Binder design against the FAD assembly factor SdhE

The starting design was a helical minibinder of 87 residues, modelled against SdhE from Pseudomonadota. All structures and effects on binding were computed, and none was measured.

Target sequence: MSEKSKLLWRCRRGVKELDVLFTQFVESSYDALTDLEKQAFNKLLAIEDPDILGFMLYDVKPTDPEVASIVKKIHTSI

Starting design: PSEIRRRIREVRRRLRGASERERRRIILEFARTATEAELRRLFPDDPGGAAVSILRQLKKARDARNGEQRTLRRILVLRLAALLARQ

Folding the sequences together gives this model.
């Protein structure tokens, strides 16, 4: 199973908004990410869904700059 | 200029107690008539231009017709509503 396919499994959170948002991002942008950006995305996926929802949907700013950077990149990919 | 500020106060008032369907309608109506220049004036402390970026993306997503596109548009609506509520 490829690195991208493993990520797509982790992107399936069971929350419609996150599933669509992450899957769209991986399919459109993942291959162009730097290694550091891929690390940031993996860090974001390790966070619990309520916090991710705050970051992605409700304008809650992550305190971790690495996480904040990838959240912004996902938002601009839409 | 004072008209756009008045419009935002009205939008905030309408969003209080609104159902999800009503919130979507209110935000899409606001987005239809707002300009990027007006939003830049209203969100001077938004150095990433989030409100402007969302407006631009909402204008591009006006005719969302499949489930994925409708979900992405809903995400944009929620984000704009959150930004407007903070001001």
């Amino acid at each position: 199973m490829s690195e991208k396919s493993k990520l797509l499994w982790r992107c399936r959170r069971g929350v419609k908004e996150l599933d669509v948002l992450f899957t769209q991002f991986v399919e459109s942008s993942y291959d162009a990410l730097t290694d550091l950006e891929k690390q940031a995305f993996n860090k974001l996926l390790a966070i619990e869904d309520p916090d991710i929802l705050g970051f992605m949907l409700y304008d809650v700013k992550p305190t971790d700059p690495e996480v904040a950077s990838i959240v912004k990149k996902i938002h601009t990919s839409i | 200029p004072s008209e756009i500020r008045r419009r935002i106060r009205e939008v905030r008032r309408r969003l209080r107690g609104a159902s999800e369907r009503e919130r979507r309608r209110i935000i899409l109506e606001f987005a239809r008539t707002a300009t990027e220049a007006e939003l830049r004036r209203l969100f001077p402390d938004d150095p990433g231009g989030a409100a402007v970026s969302i407006l631009r993306q909402l204008k591009k997503a006006r005719d969302a017709r499949n489930g994925e596109q409708r979900t992405l548009r809903r995400i944009l609506v929620l984000r704009l509503a959150a930004l407007l509520a903070r001001q």

The binder lay against the target mainly through its fifth helix. Its T71, L72 and I75 covered a helical patch around target V20 and L21, and its R74 paired with target E17. Binder L76 touched the target's terminal I78, while L78, R79, A82, L83 and R86 ran along target L57, Y58, D59 and H75. From the fourth helix, Q57 hydrogen-bonded to the backbone of target H75 and I78. Each step was built on and compared with the incumbent, the best design so far.

Step 1 changed R to S at position 79 and L to H at position 83, and the modelled interaction became much weaker. R79 had lain against target L57 and hydrogen-bonded to target H75, while L83 had touched target D59. No reliable pose remained. Serine probably lacked the necessary reach, although either replacement could have contributed.

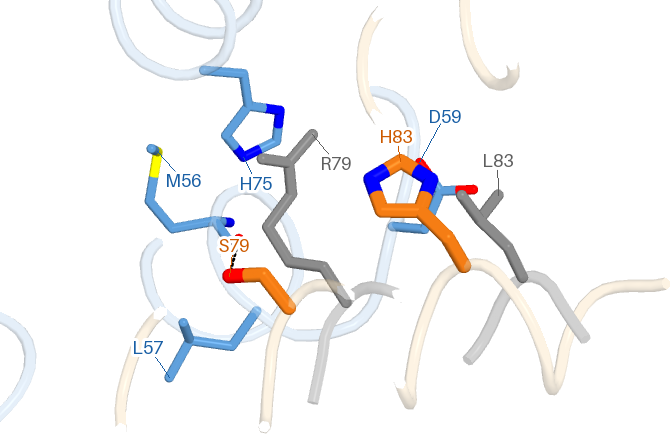
R to S at position 79 and L to H at position 83 near target L57, D59 and H75, with old side chains gray, new ones orange and target residues blue. Only one of the repeated predictions is pictured each time, with dashes for its possible hydrogen bonds; the text counts only contacts that most of the models share.

Step 2, A to R at position 50 and L to I at position 78, gave a better predicted binder and became the incumbent. Where alanine had made no lasting contact, R50 formed a salt bridge with target D59. The binder's new I78 kept the leucine's contact with target Y58 and added target L57. Charge pairing and a closer nonpolar fit may both have helped, despite T71 losing touch with target E17.

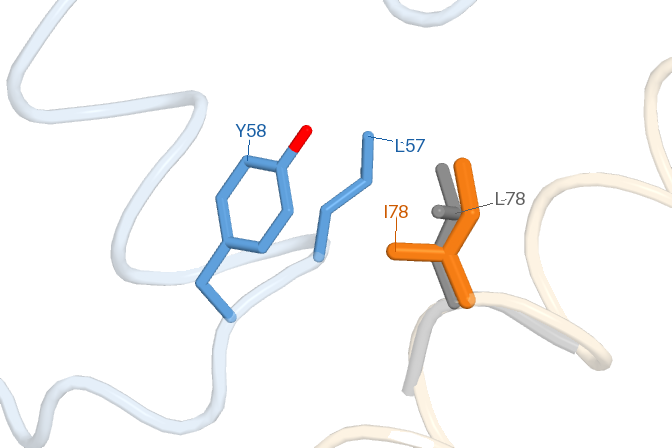
L to I at position 78, beside target L57 and Y58.

Step 3 changed L to T at position 72 and I to T at position 75. The predicted interaction weakened sharply, leaving no dependable pose. The leucine had covered target V20, L21 and I78, and the isoleucine target E17, L21 and L57. Smaller, more polar threonines presumably filled this largely hydrophobic surface poorly.

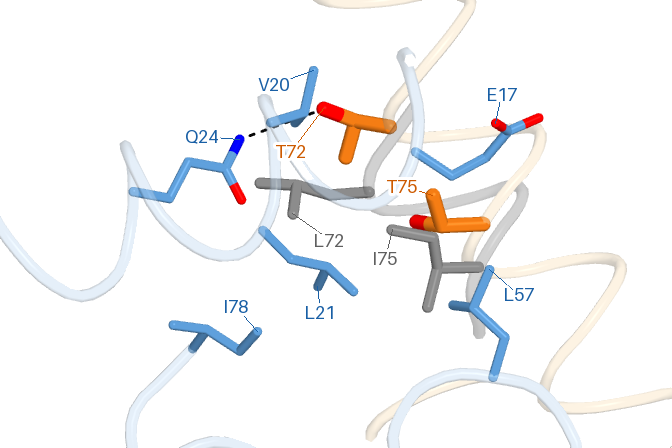
L to T at position 72 and I to T at position 75, with target V20, L21, L57 and I78.

In step 4, L to T at position 72 with L to H at position 76 made a poorer predicted binder. T72 traded nonpolar packing for a hydrogen bond to target Q24, H76 only grazed target I78, and binder Q57 lost its bond to target H75. The setback was milder than in step 3, which shared T72, suggesting that the isoleucine at position 75 mattered.

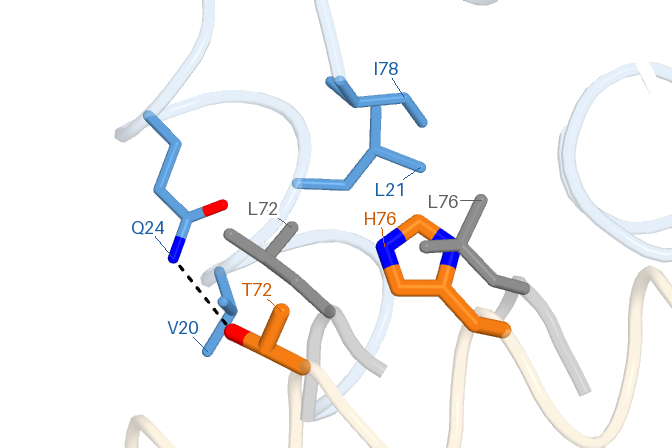
L to T at position 72 and L to H at position 76, with target V20, Q24 and I78.

Step 5 changed R to L at position 50 and T to I at position 71, and the modelled interaction got weaker. L50 could not keep the salt bridge to target D59. I71 spread from target V20 onto K16 and E17, but binder L72 and L76 both left target I78, and Q57 lost its bond to target H75. Extra packing at one spot apparently did not offset these losses.

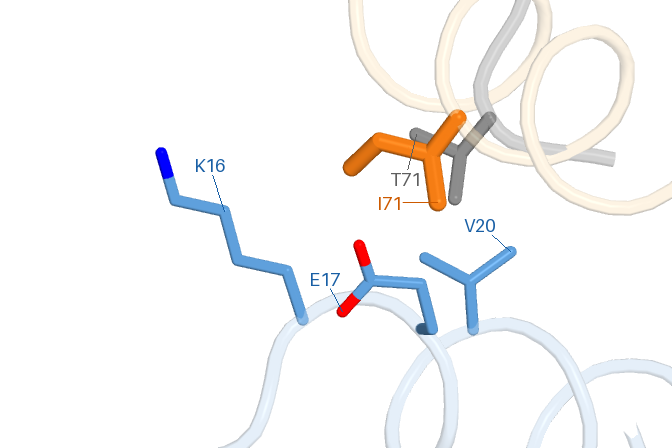
T to I at position 71, beside target K16, E17 and V20.

Step 6, L to N at position 72 and L to Q at position 76, produced a far poorer predicted binder. N72 merely brushed target V20 and Q24, and Q76 scarcely reached target I78. The bond from binder Q57 to target H75 went again. Polar amides seemed ill suited to the hydrophobic surface the leucines had covered.

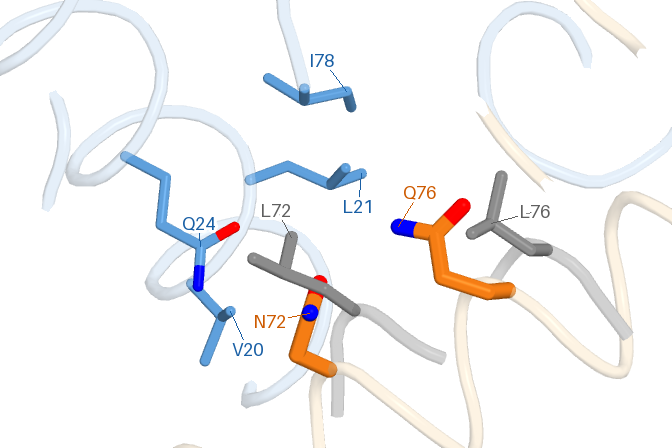
L to N at position 72 and L to Q at position 76, with target V20, L21 and I78.

Step 7 changed S to I at position 53, R to F at position 62 and E to R at position 68. The modelled interaction got stronger, and all three were carried forward. E68 had only skimmed target V20, whereas R68 formed a salt bridge with target E27, and T71 regained target K16. Positions 53 and 62 had no steady target contact before or after. The charge reversal was the most visible explanation, but it was not tested alone.

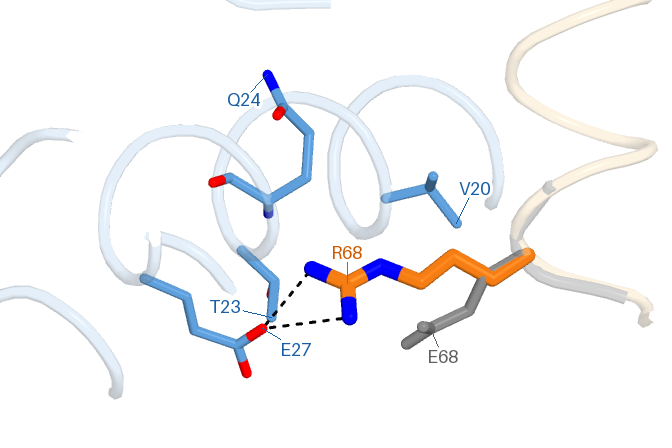
E to R at position 68, with target V20, Q24 and E27.

With Q to M at position 57 and L to V at position 76, step 8 greatly weakened the predicted interaction. M57 rested against target I78, but its side chain could not make the glutamine's hydrogen bonds to the target backbone. The shorter V76 lost target I78. Both changes plausibly loosened the hold on the target's C-terminus.

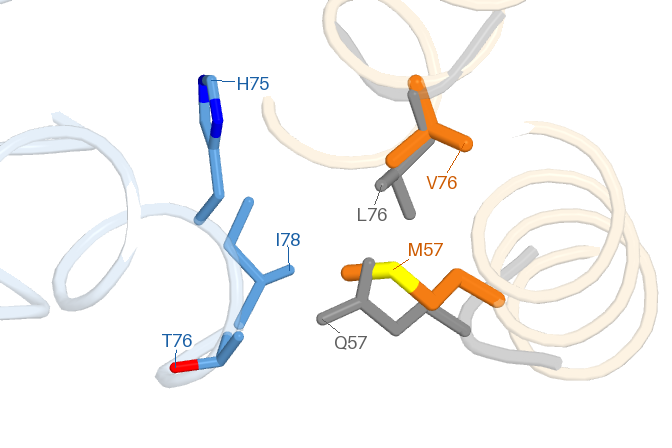
Q to M at position 57 and L to V at position 76, with target H75, T76 and I78.

Step 9 changed V to A at position 77 and A to K at position 82, leaving the modelled interaction about the same, so the incumbent stayed. Position 77 remained off the interface. K82 lay against target Y58, which alanine had only brushed, with no evident benefit.

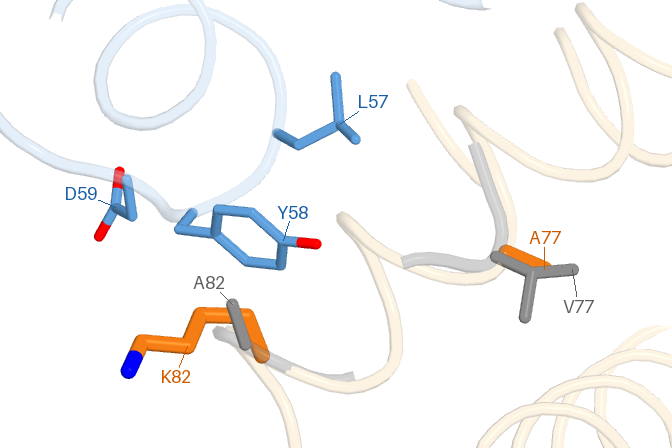
A to K at position 82 and V to A at position 77, with target L57, Y58 and D59.

Step 10, L to A at position 72 and R to Y at position 74, gave a much poorer predicted binder with no trustworthy pose. Alanine was probably too small to cover target V20 and I78 as leucine had, and uncharged tyrosine could not reproduce the salt bridge to target E17.

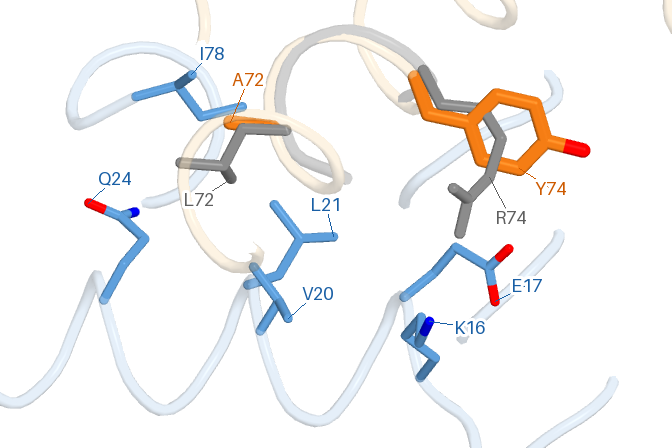
L to A at position 72 and R to Y at position 74, laid onto the incumbent's pose, with target E17, V20 and I78.

Step 11 changed R to L at position 74, L to I at position 76 and A to L at position 82. The modelled interaction was far weaker, and the binder's placement became uncertain. The charge facing target E17 was again gone, while the side chains near target I78 and Y58 changed shape. Their separate effects could not be resolved.

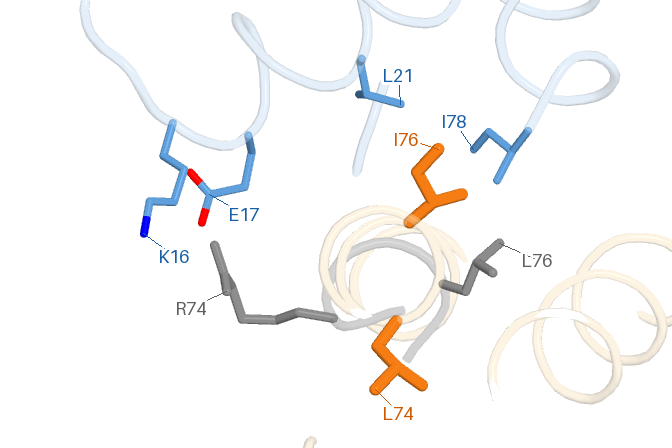
R to L at position 74 and L to I at position 76, laid onto the incumbent's pose, with target E17 and I78.

In step 12, T to S at position 71 and L to F at position 72 made a far poorer predicted binder, again without a reliable pose. Serine lacked the methyl group of T71, which had touched target K16 and V20. Phenylalanine, though hydrophobic, may have fitted badly where leucine met target V20 and I78.

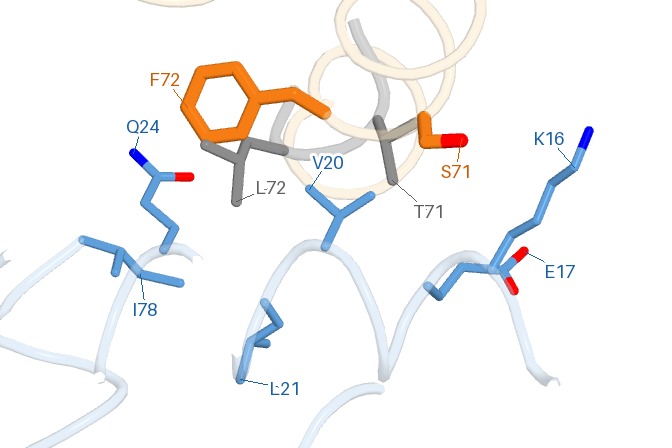
T to S at position 71 and L to F at position 72, with target K16, V20 and I78.

Step 13 changed R to M at position 50, A to R at position 82 and R to Y at position 86. The predicted interaction was essentially unchanged, and the incumbent was kept. Positions 50 and 86 both lost salt bridges to target D59. M50 instead touched target K72, and R82 lay against target Y58 and hydrogen-bonded to its backbone. Either the gains compensated or those bridges contributed little.

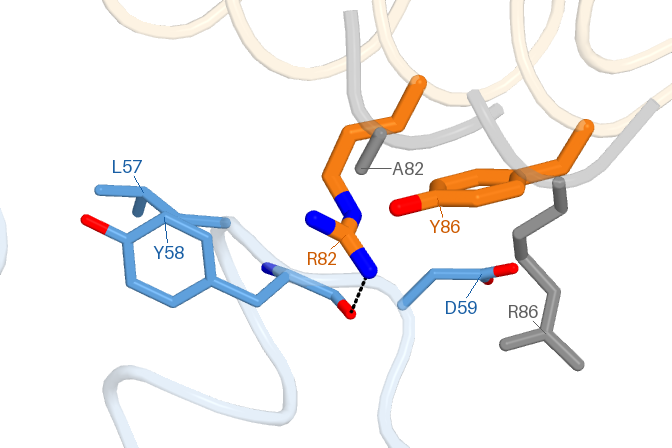
A to R at position 82 and R to Y at position 86, with target Y58 and D59.

Step 14, Q to R at position 57 and I to K at position 78, made the modelled interaction much weaker. R57 bonded to the backbone of target T76 and I78, giving up target H75, and binder L76 lost target I78. K78 left target L57 and Y58 for a salt bridge with target E17. The new polar contacts apparently could not make up for the lost nonpolar packing.

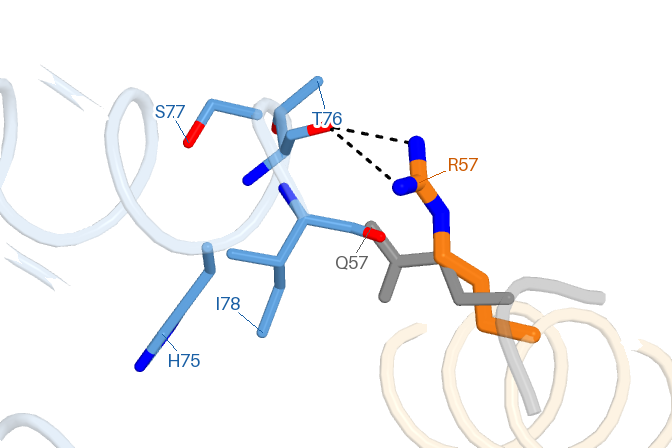
Q to R at position 57, with target H75, T76 and I78.

Step 15 changed Q to Y at position 57, R to I at position 74 and I to A at position 75, yielding a much poorer predicted binder. No credible pose was found. The replacements removed the amide that bonded to the target backbone, the charge paired with target E17 and the bulk against target L21 and L57, and any of these could have mattered.

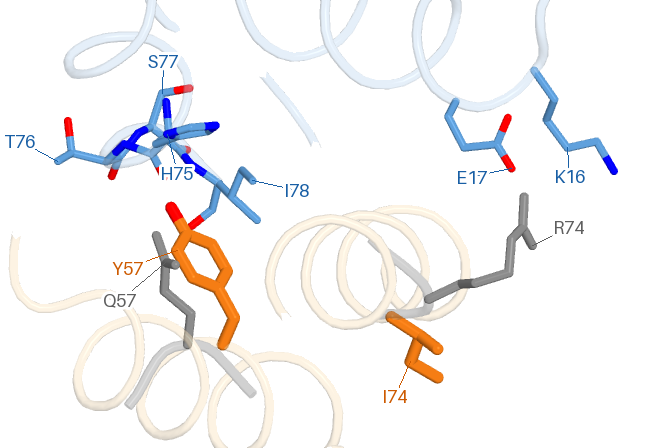
Q to Y at position 57 and R to I at position 74, laid onto the incumbent's pose, with target E17, H75 and I78.

After L to A at position 42 and A to G at position 82 in step 16, the modelled interaction was stronger, and the variant became the incumbent. Position 42, in the third helix, stayed off the interface, and G82 gave up the alanine's faint touch on target L57, Y58 and D59. Binder R79 gained a salt bridge to target D59 as R86 lost its own. The contacts did not clearly explain the improvement.

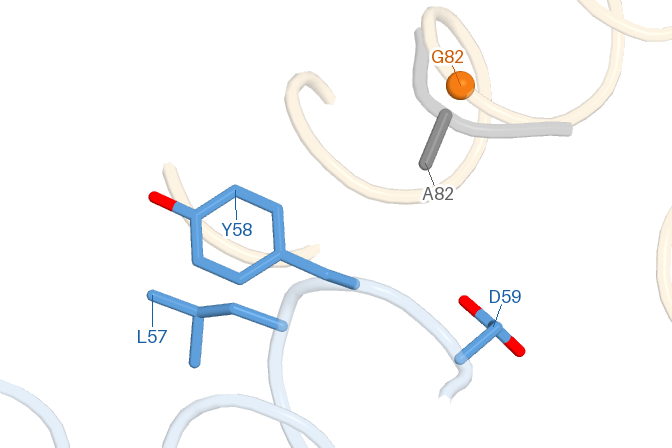
A to G at position 82, beside target L57, Y58 and D59.

Step 17 changed L to F at position 72 and R to E at position 79, and the predicted interaction weakened greatly, with no reliable pose. An aromatic ring again displaced the leucine on target V20 and I78. Glutamate put a negative charge where arginine had paired with target D59 and bonded to target H75, which was probably repulsive.

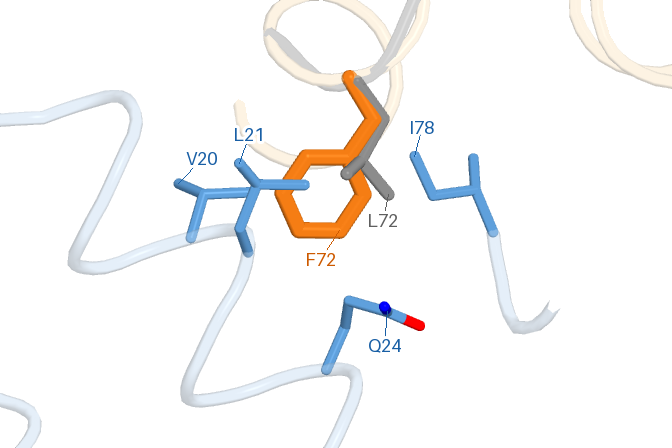
L to F at position 72, laid onto the incumbent's pose, with target V20, L21, Q24 and I78.

The best design was that of step 16, a far better predicted binder than the start, with a confidently modelled interface. Its new residues were A42, R50, I53, F62, R68, I78 and G82.

Final design: PSEIRRRIREVRRRLRGASERERRRIILEFARTATEAELRRAFPDDPGGRAVIILRQLKKAFDARNGRQRTLRRILVIRLAGLLARQ

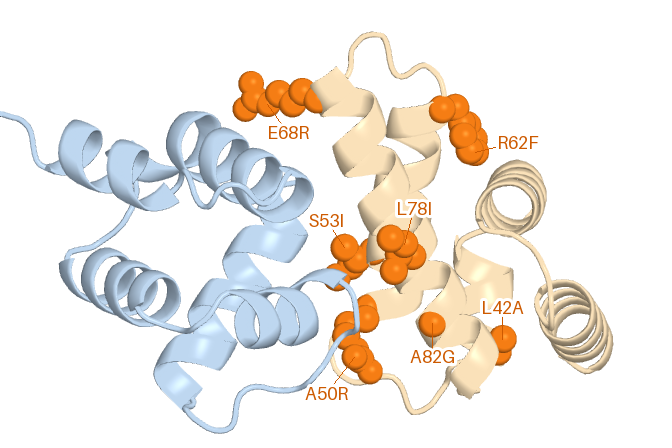
The final complex, with the target pale blue, the binder pale orange and side chains that differ from the start as orange spheres.

Overall, the predictions favored an aliphatic core on the binder's fifth helix: L72 against target V20 and I78, I75 against target L21 and L57, L76 against target I78, and isoleucine at position 78 against target L57 and Y58, with T71 alongside. Around it they favored arginines at positions 68, 74 and 79, facing target E27, E17 and D59 respectively, and glutamine at position 57 to bond to the target's C-terminal backbone. Positions 50, 82 and 86 appeared more tolerant. Because replacements always came in groups, these preferences remained inferences, but the predictions argued against shrinking the core or making it polar, placing an aromatic ring at position 72, replacing Q57, or removing the positive charge at position 74 or 79.